Walking a minibinder across an acidic, greasy patch on a DUF1877 protein

The target is a DUF1877 family protein from an unclassified Streptomyces; the sequence used here may be only one domain of it. The binder is a minibinder, a single small chain of 82 residues. Every structure below, and every verdict on binding, is computed from a predicted interface rather than measured at the bench, so whether any of these designs really binds is unknown.

Target sequence: MSIIVEFFAAPDDASAARVLRTGPRRAFESLSFGNVDPEGAVIEWECLLSGGNFEELVEATEPRIIAGQNDDGCVVFAISPRLSATLAEAERSELEDSAVAWSVRHAEGREVMDAEIASVILGDLAALVASARGQGQGVYCWVA
Starting binder sequence: MDMFDEILRAPSLSEEDRAFLRYMRDAYRRVADDPGSPEAREARRIFRENRKAFGLVLIRVPEFKGKARDYYLAFLPVIRLR

The two are predicted to dock like this:
């Protein structure tokens, strides 16, 4: 069994929430990945890219779930403004270093992840985030 | 043995925090044991409602210094199982 993970750009929380049952692909620019725990990944990315304050993320209850609270199998959560800014502003080398660090943490404590796959994920996500910010949009994640 | 066995051995846990962590452990194990069950669905709701409180306990216990993030992140993939 696997999960489907789609990051997508949407103009606001209400429009992002509407994809809960069907996914974002028909309505919004999106990226699809498999077998990634995206709620954990965004916490890791904030820590790796920004020097991470895990305590602050816990206090803020990150990531912010905007739909699917009642556990019908799908959830939509928002990418924080800080993570979005970090991803949009990161140098290529910072993204690559973070991808390696992220893949190593996966291998040590959880599931094996190829560093090249991790680099593609972060690079593609950074491009989506930059595009969304240029359009005044937020970035969200749908998990199914 | 899961991560909760290690967490619950911490000597600095207050009685209240220990009881809370046992409650979370029981929920975690229900999801792990039969993720498609109605009991697992309820357990996932318990995790969502207590996400912040769980993280805060991990942060404030001295034995978990440097480990709190790893403990927190270890439970997330299980609560996503369906």
């Amino acid at each position: 069994m696997s999960i489907i993970v789609e990051f997508f750009a949407a103009p606001d929380d209400a429009s992002a929430a509407r994809v809960l049952r069907t996914g974002p692909r028909r309505a919004f620019e999106s990226l699809s990945f498999g077998n990634v725990d995206p709620e954990g990944a965004v916490i890791e990315w904030e820590c790796l890219l920004s020097g991470g304050n895990f305590e602050e993320l816990v206090e803020a209850t990150e990531p912010r779930i905007i739909a699917g609270q009642n556990d019908d199998g799908c959830v939509v959560f928002a990418i924080s403004p800080r993570l979005s800014a970090t991803l949009a502003e990161a140098e290529r080398s910072e993204l690559e270093d973070s991808a390696v660090a992220w893949s190593v943490r996966h291998a040590e404590g959880r599931e094996v992840m190829d560093a090249e796959i991790a680099s593609v994920i972060l690079g593609d996500l950074a491009a989506l985030v930059a595009s969304a910010r240029g359009q005044g949009q937020g970035v969200y994640c749908w998990v199914a | 043995m899961d991560m909760f066995d290690e967490i619950l051995r911490a000597p600095s846990l207050s009685e209240e925090d220990r009881a809370f962590l046992r409650y979370m452990r029981d929920a975690y194990r229900r999801v792990a044991d039969d993720p498609g069950s109605p009991e697992a669905r309820e357990a996932r709701r318990i995790f969502r409602e207590n996400r912040k409180a769980f993280g805060l306990v991990l942060i404030r216990v001295p034995e978990f210094k440097g480990k709190a993030r790893d403990y927190y992140l270890a439970f997330l993939p299980v609560i996503r199982l369906r």

The site on the target combines two surfaces. One is helical and partly greasy, with I43, C47, F54 and V58 set among the acids E39, E44, E55 and E59, and with R105 nearby. The other is made of loop residues between T61 and G73, and it carries the acids E62, D71 and D72. The binder meets the site mainly with its helices 3 and 4. In the starting model, binder R44 pairs with target D71, binder I59 sits against F54, E55 and V58, and binder Y72 lies on I43 and F54. Each mutant below is built on the incumbent, the best design so far, and compared with it.

The first mutant carries F47→Y and I59→L, both on binder helix 3. It scores above the starting design and becomes the incumbent. Neither F47 nor Y47 steadily touches the target here, and L59 keeps the contacts of I59 with F54, E55 and V58. The larger change is a shift in pose: binder R41 and R45 now reach target D72 and R48 reaches I65, while L76 and R80 let go of E39. Bringing positive side chains to an acid may help, but the two mutations cannot be separated.

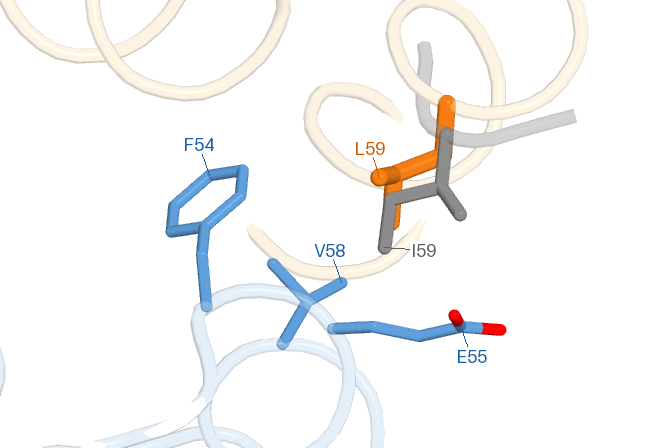
I59→L on the binder beside target F54, E55 and V58, with the old side chain in gray, the new one in orange and the target's residues in blue. These views use one predicted model apiece and draw its polar contacts as dashes; only those that persist from model to model count as bonds in the text.

Next come A68→L and R69→Y, neighbours on binder helix 4. The modelled interface deteriorates sharply, and the incumbent stays. L68 gains contact with target F54, which A68 only grazes. R69 lies against C47 and F54; Y69 gives up both, turning to E44, with a hydrogen bond, and to R105. The pose shifts too. Perhaps the new pair fits poorly here, since the added contacts do not make up for the change.

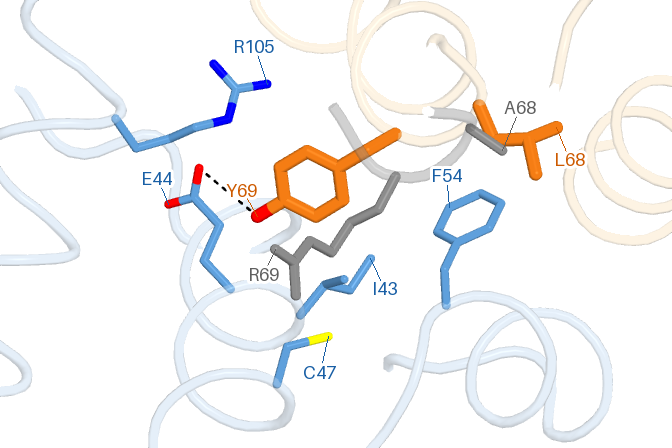
R69→Y and A68→L on the binder, with target I43, E44, C47, F54 and R105.

L73→Y and R80→P, also on helix 4, give a mutant that scores far below the incumbent, which is kept. L73 rests on target G40 and E44, while R80 has only a slight contact with N35. With the mutations in place, the model no longer settles on a reliable way of docking, so the new contacts cannot be read. Proline tends to disrupt helices and tyrosine is much larger than leucine; either could be responsible.

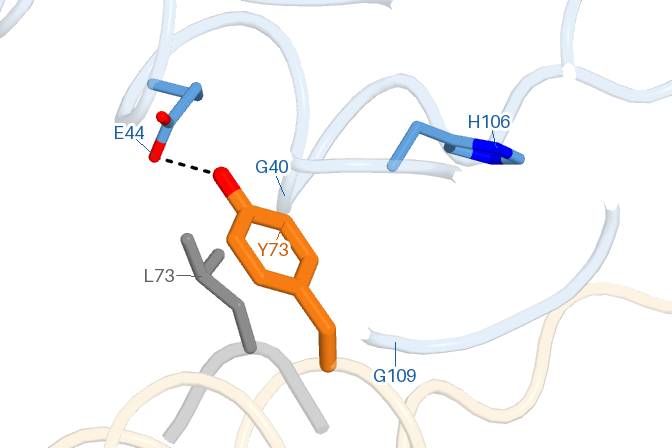
L73→Y on the binder, with target G40, E44, H106 and G109.

The following mutant combines M1→K, at the binder's loose start, with Y72→L on helix 4. A large predicted loss follows, and the incumbent is unchanged. M1 has no steady contact with the target, whereas Y72 lies against F54. Again no dependable docking emerges. Leucine lacks tyrosine's aromatic ring, which may matter beside F54, though the lysine was changed in at the same time.

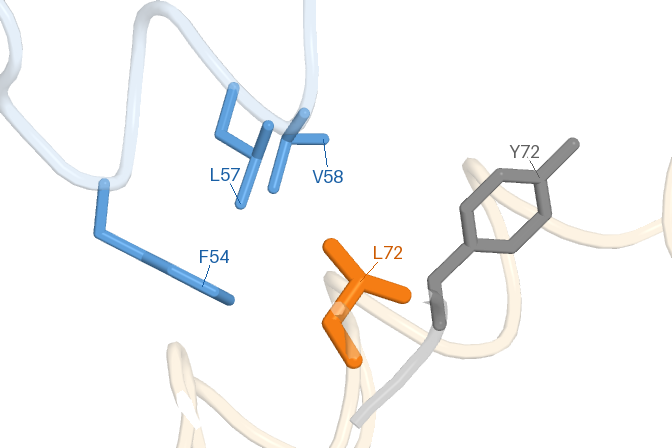
Y72→L on the binder, with target F54, L57 and V58.

R69→M on helix 4 is paired with L81→Q in the closing loop. This mutant is expected to enhance affinity, and it replaces the incumbent. M69 keeps R69's contacts with target C47 and F54 and adds E44, while L81's contact with N35 disappears. The pose moves: binder R48 trades E39 and V75 for Q69, and L76 returns to E39. A plausible reason is that uncharged methionine suits the greasy surface and removes a positive charge from the neighbourhood of target R105.

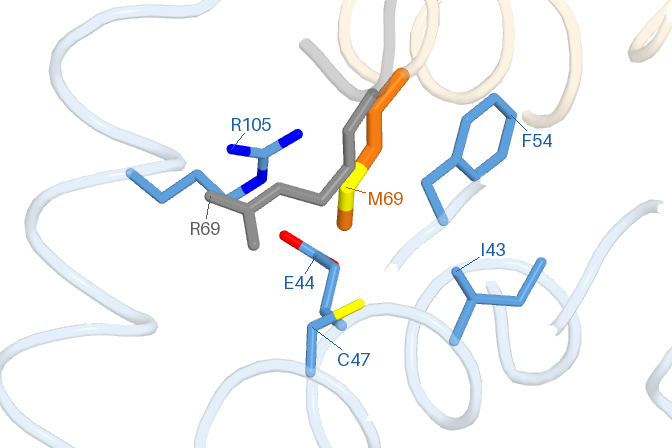
R69→M on the binder, with target I43, E44, C47, F54 and R105.

Y23→R on helix 2 and P77→A on helix 4 leave the predicted score about level, so the incumbent is retained. Residue 23 does not steadily touch the target in either form, and residue 77 only brushes D37 both before and after. The one recorded loss is a hydrogen bond from binder R82 to the backbone of D72. Little changes at the mutated positions themselves, which fits the flat result.

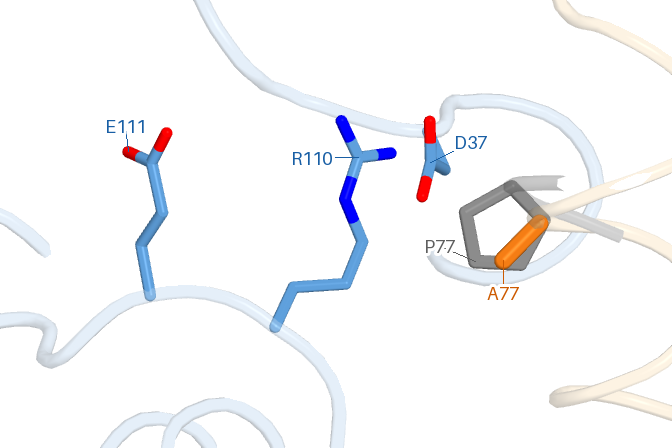
P77→A on the binder, with target D37, R110 and E111.

P77→A appears again, now with M1→P. The mutant scores below the incumbent, which stays in place. Neither position gains or loses a steady contact. Elsewhere, binder R48 swaps its hydrogen bond to the backbone of Q69 for a salt bridge with E39, R51 gains a bond to the backbone of E62, and L76 leaves E39. These mixed changes do not clearly explain the decline. As P77→A was near neutral in other company, M1→P is the likelier source, but that is unproven.

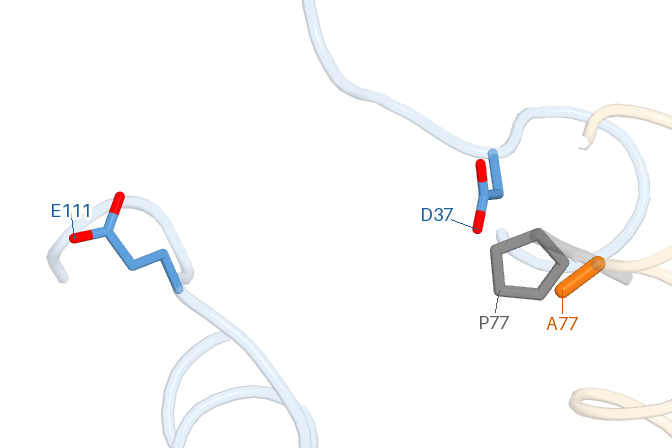
P77→A on the binder, with target D37 and E111.

Two adjacent helix 4 positions change together in Y72→W and L73→H. The modelled interface deteriorates severely and the incumbent stands. Y72 covers target I43 and F54, and L73 covers G40 and E44; afterwards the model has no trustworthy docking to inspect. Histidine is more polar than leucine and tryptophan is bulkier than tyrosine, so either may upset this part of the interface.

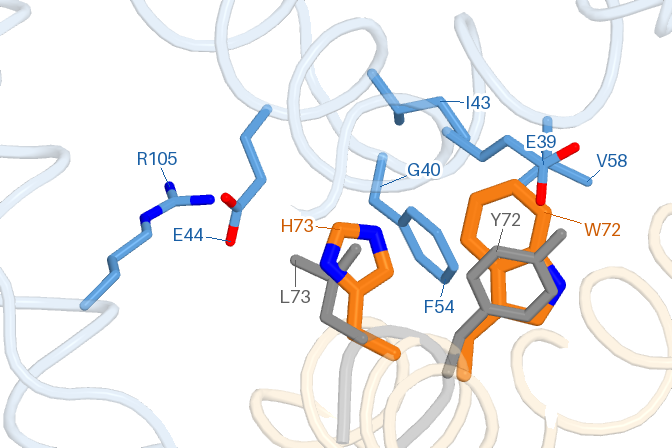
L73→H and Y72→W on the binder, with target E39, G40, I43, E44, F54, V58 and R105.

R44→V and R51→E remove two positive charges from helix 3. The predicted loss is large, and the incumbent is kept. R44 forms a salt bridge with target D72, and V44 has no steady contact. R51 pairs with E39, hydrogen-bonds to the backbone of T61 and P63, and rests on T61 and I65; E51 retains only T61. Placing a negative charge near the target's acids is probably unfavorable, on top of the lost pairings.

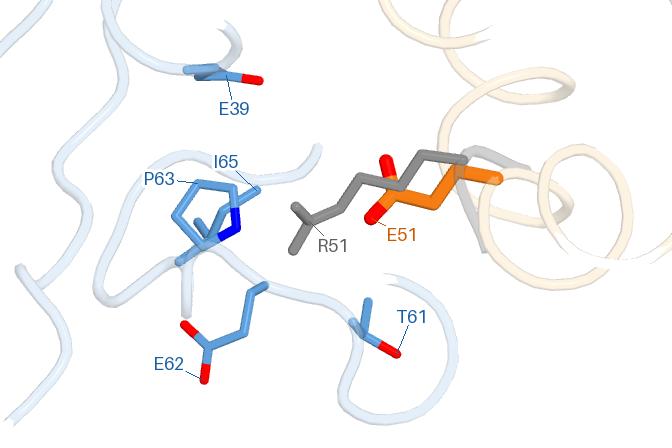
R51→E on the binder, with target E39, T61, E62, P63 and I65.

M3→E, on helix 1, joins Y72→H. This mutant scores far below the incumbent, which remains. Residue 3 has no steady contact in either form. H72 still touches target F54 but loses I43, and the pose shifts, with binder R48 leaving Q69 for E39 and V75. The smaller, more polar ring of histidine may cover the greasy surface less well.

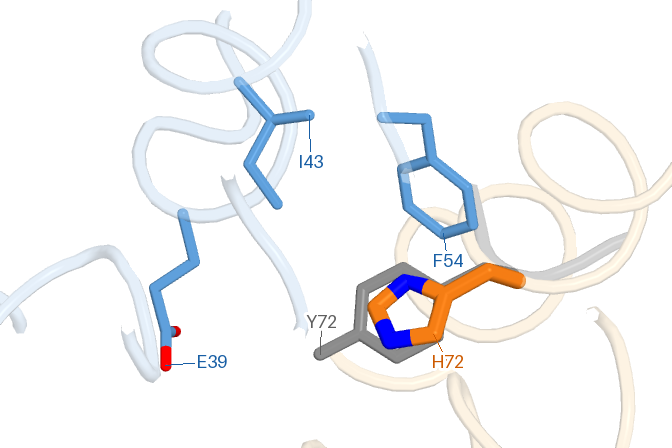
Y72→H on the binder, with target E39, I43 and F54.

In the mutant with Y47→L and M69→E, affinity is expected to be reduced, and the incumbent holds. In the incumbent, Y47 hydrogen-bonds with target E39; L47 has no steady contact. E69 does form a salt bridge with R105, but it loses E44 and C47 and keeps only F54 from M69's set. One attractive charge pair seems not to repay the lost contacts, perhaps because glutamate also sits near the acid E44.

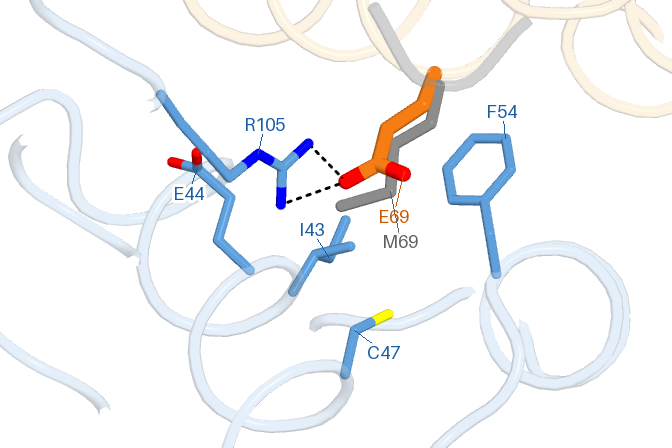
M69→E on the binder, with target I43, E44, C47, F54 and R105.

R51→M comes with P77→S. A severe predicted loss results, and the incumbent stays. M51 keeps none of R51's steady contacts with target E39, T61, P63 and I65, while residue 77 grazes D37 as before. Binder R80 also loses its salt bridge with D37. Methionine has no charge to offer, which may be what this acidic spot misses most.

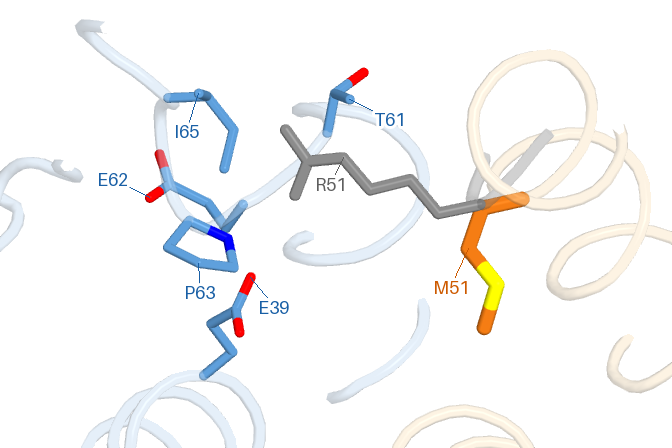
R51→M on the binder, with target E39, T61, E62, P63 and I65.

R41→Y and R45→S both fall on helix 3, facing the target's acidic loop. The mutant scores below the incumbent, which is kept. R41 makes a salt bridge with target D72, and Y41 only skims that residue. Residue 45 makes at most a slight contact, with N70 before and Q69 after. Binder R48 and R82 also lose hydrogen bonds to the loop's backbone. Loss of positive charge beside D72 is a reasonable explanation.

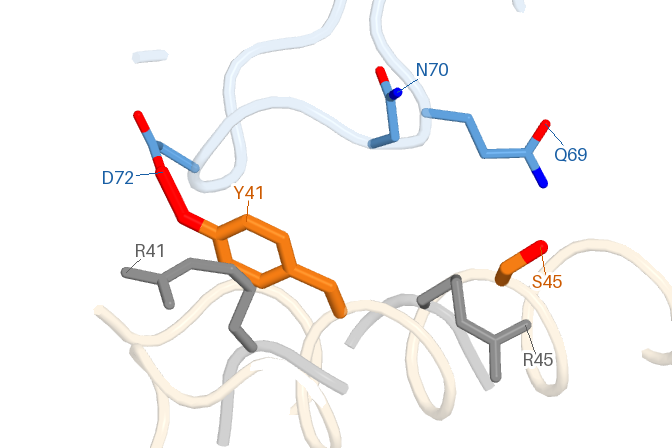
R41→Y and R45→S on the binder, with target Q69, N70 and D72.

R51→Q and Y72→W make up the next mutant. Its modelled interface deteriorates, leaving the incumbent in place. W72 keeps target I43 and F54 and even adds G40, so its contacts show no obvious fault. Q51, by contrast, has only faint contact with E62 and P63. Neutral glutamine cannot form R51's salt bridge with E39, which probably contributes to the decline.

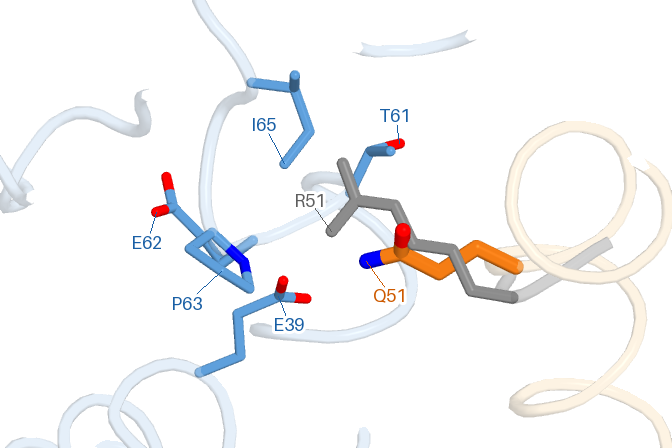
R51→Q on the binder, with target E39, T61, E62, P63 and I65.

R51→K preserves the positive charge and is joined by L73→M. The predicted loss is nevertheless large, and the incumbent remains. K51 keeps a hydrogen bond to the backbone of target P63 but gives up E39, T61 and I65. M73 holds G40 and E44 and adds I43, so its contacts offer no explanation. Lysine has fewer hydrogen-bonding groups than arginine, which suggests that charge alone may not be enough at position 51.

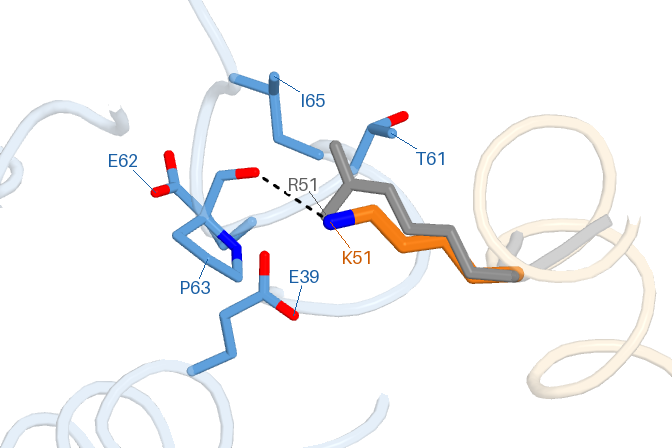
R51→K on the binder, with target E39, T61, E62, P63 and I65.

Y47→F and L59→R, on helix 3, yield a mutant far below the incumbent, which stays. Y47 hydrogen-bonds with target E39, and L59 lies on F54, E55 and V58. The mutant has no reliably placed interface, so its contacts say nothing. Putting a charge against greasy F54 and V58 is a likely problem, though phenylalanine also lacks the hydroxyl that tyrosine uses for hydrogen bonding.

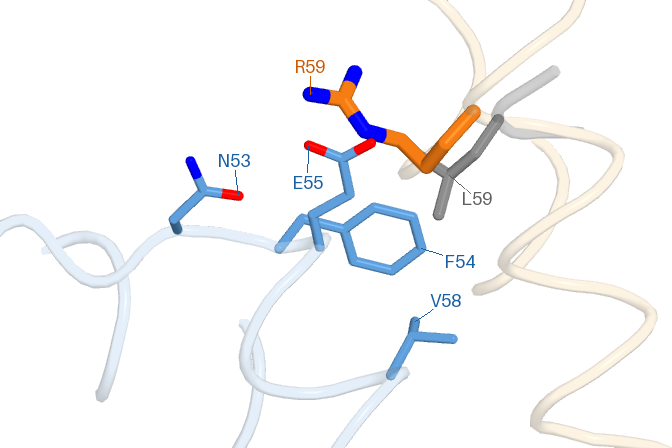
L59→R on the binder, with target N53, F54, E55 and V58.

Y47→N and M69→Y give another large predicted loss, and the incumbent is not displaced. N47 has no steady contact, so the link to target E39 goes. Y69 keeps E44 and F54 but loses C47. Binder K52 gains a salt bridge with E59, yet R41 leaves D72 and R82 loses its hydrogen bonds to the backbone of D72 and G73. The rigid aromatic ring may suit this spot less well than methionine's flexible chain.

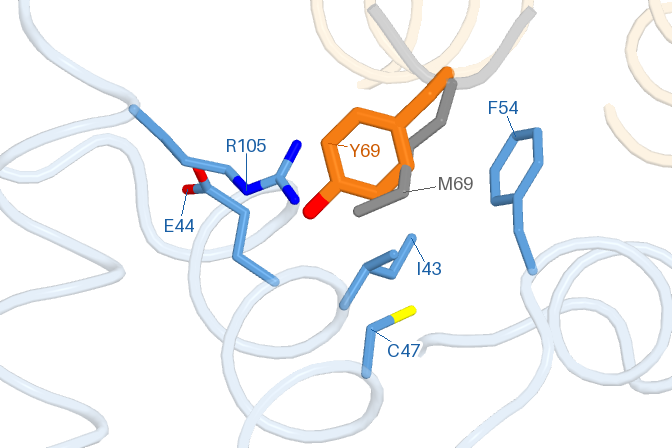
M69→Y on the binder, with target I43, E44, C47, F54 and R105.

The overall best is therefore the mutant that brought in R69→M and L81→Q on top of F47→Y and I59→L. It scores far above the starting design, and its modelled interface is well defined.

Final binder sequence: MDMFDEILRAPSLSEEDRAFLRYMRDAYRRVADDPGSPEAREARRIYRENRKAFGLVLLRVPEFKGKAMDYYLAFLPVIRQR

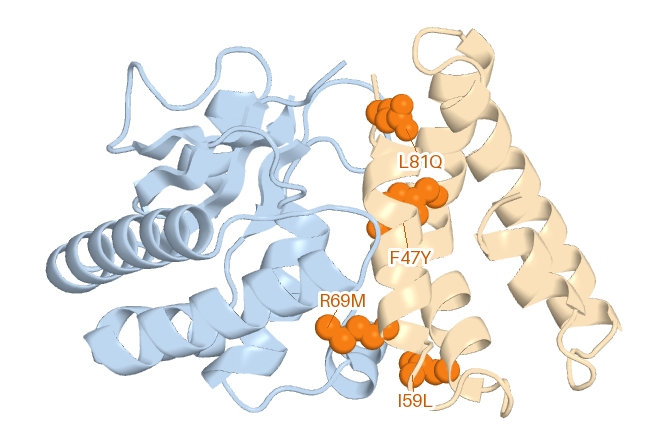
The whole final complex, with the target in pale blue, the binder in pale orange and the side chains that differ from the start as orange spheres.

What the predictions favor is a binder that answers both halves of this site. Toward the acidic residues and the loop, it wants positive side chains: R41 and R44 pair with target D72, R48 and R82 hydrogen-bond to the loop's backbone, and R80 pairs with D37 and E39. R51 deserves the most care. It joins E39 to T61 and P63, and glutamate, methionine, glutamine and lysine all accompany losses there, although each came with a second mutation.

Toward the greasy helical surface, the predictions favor leucine at 59, methionine at 69, tyrosine at 72 and leucine at 73. Position 69 gives the clearest contrast: methionine is in an improving pair, while tyrosine, tried twice, and glutamate are in losing ones. At 72, leucine, histidine and tryptophan all sit in losing mutants, but tryptophan's contacts look sound where they can be read, so its verdict is the least certain. At 73, tyrosine, histidine and methionine also lose, with methionine's share unclear. Tyrosine at 47 can reach E39, and leucine, phenylalanine and asparagine all appear in losing pairs.

The things to avoid are negative charge near the target's acids, a charge set against F54 and V58, and the loss of arginine at 51. Binder positions with little contact, such as 77, seem more tolerant, but a quiet position is not always a safe one: the pair containing M1→P declined without a clear reason in its contacts.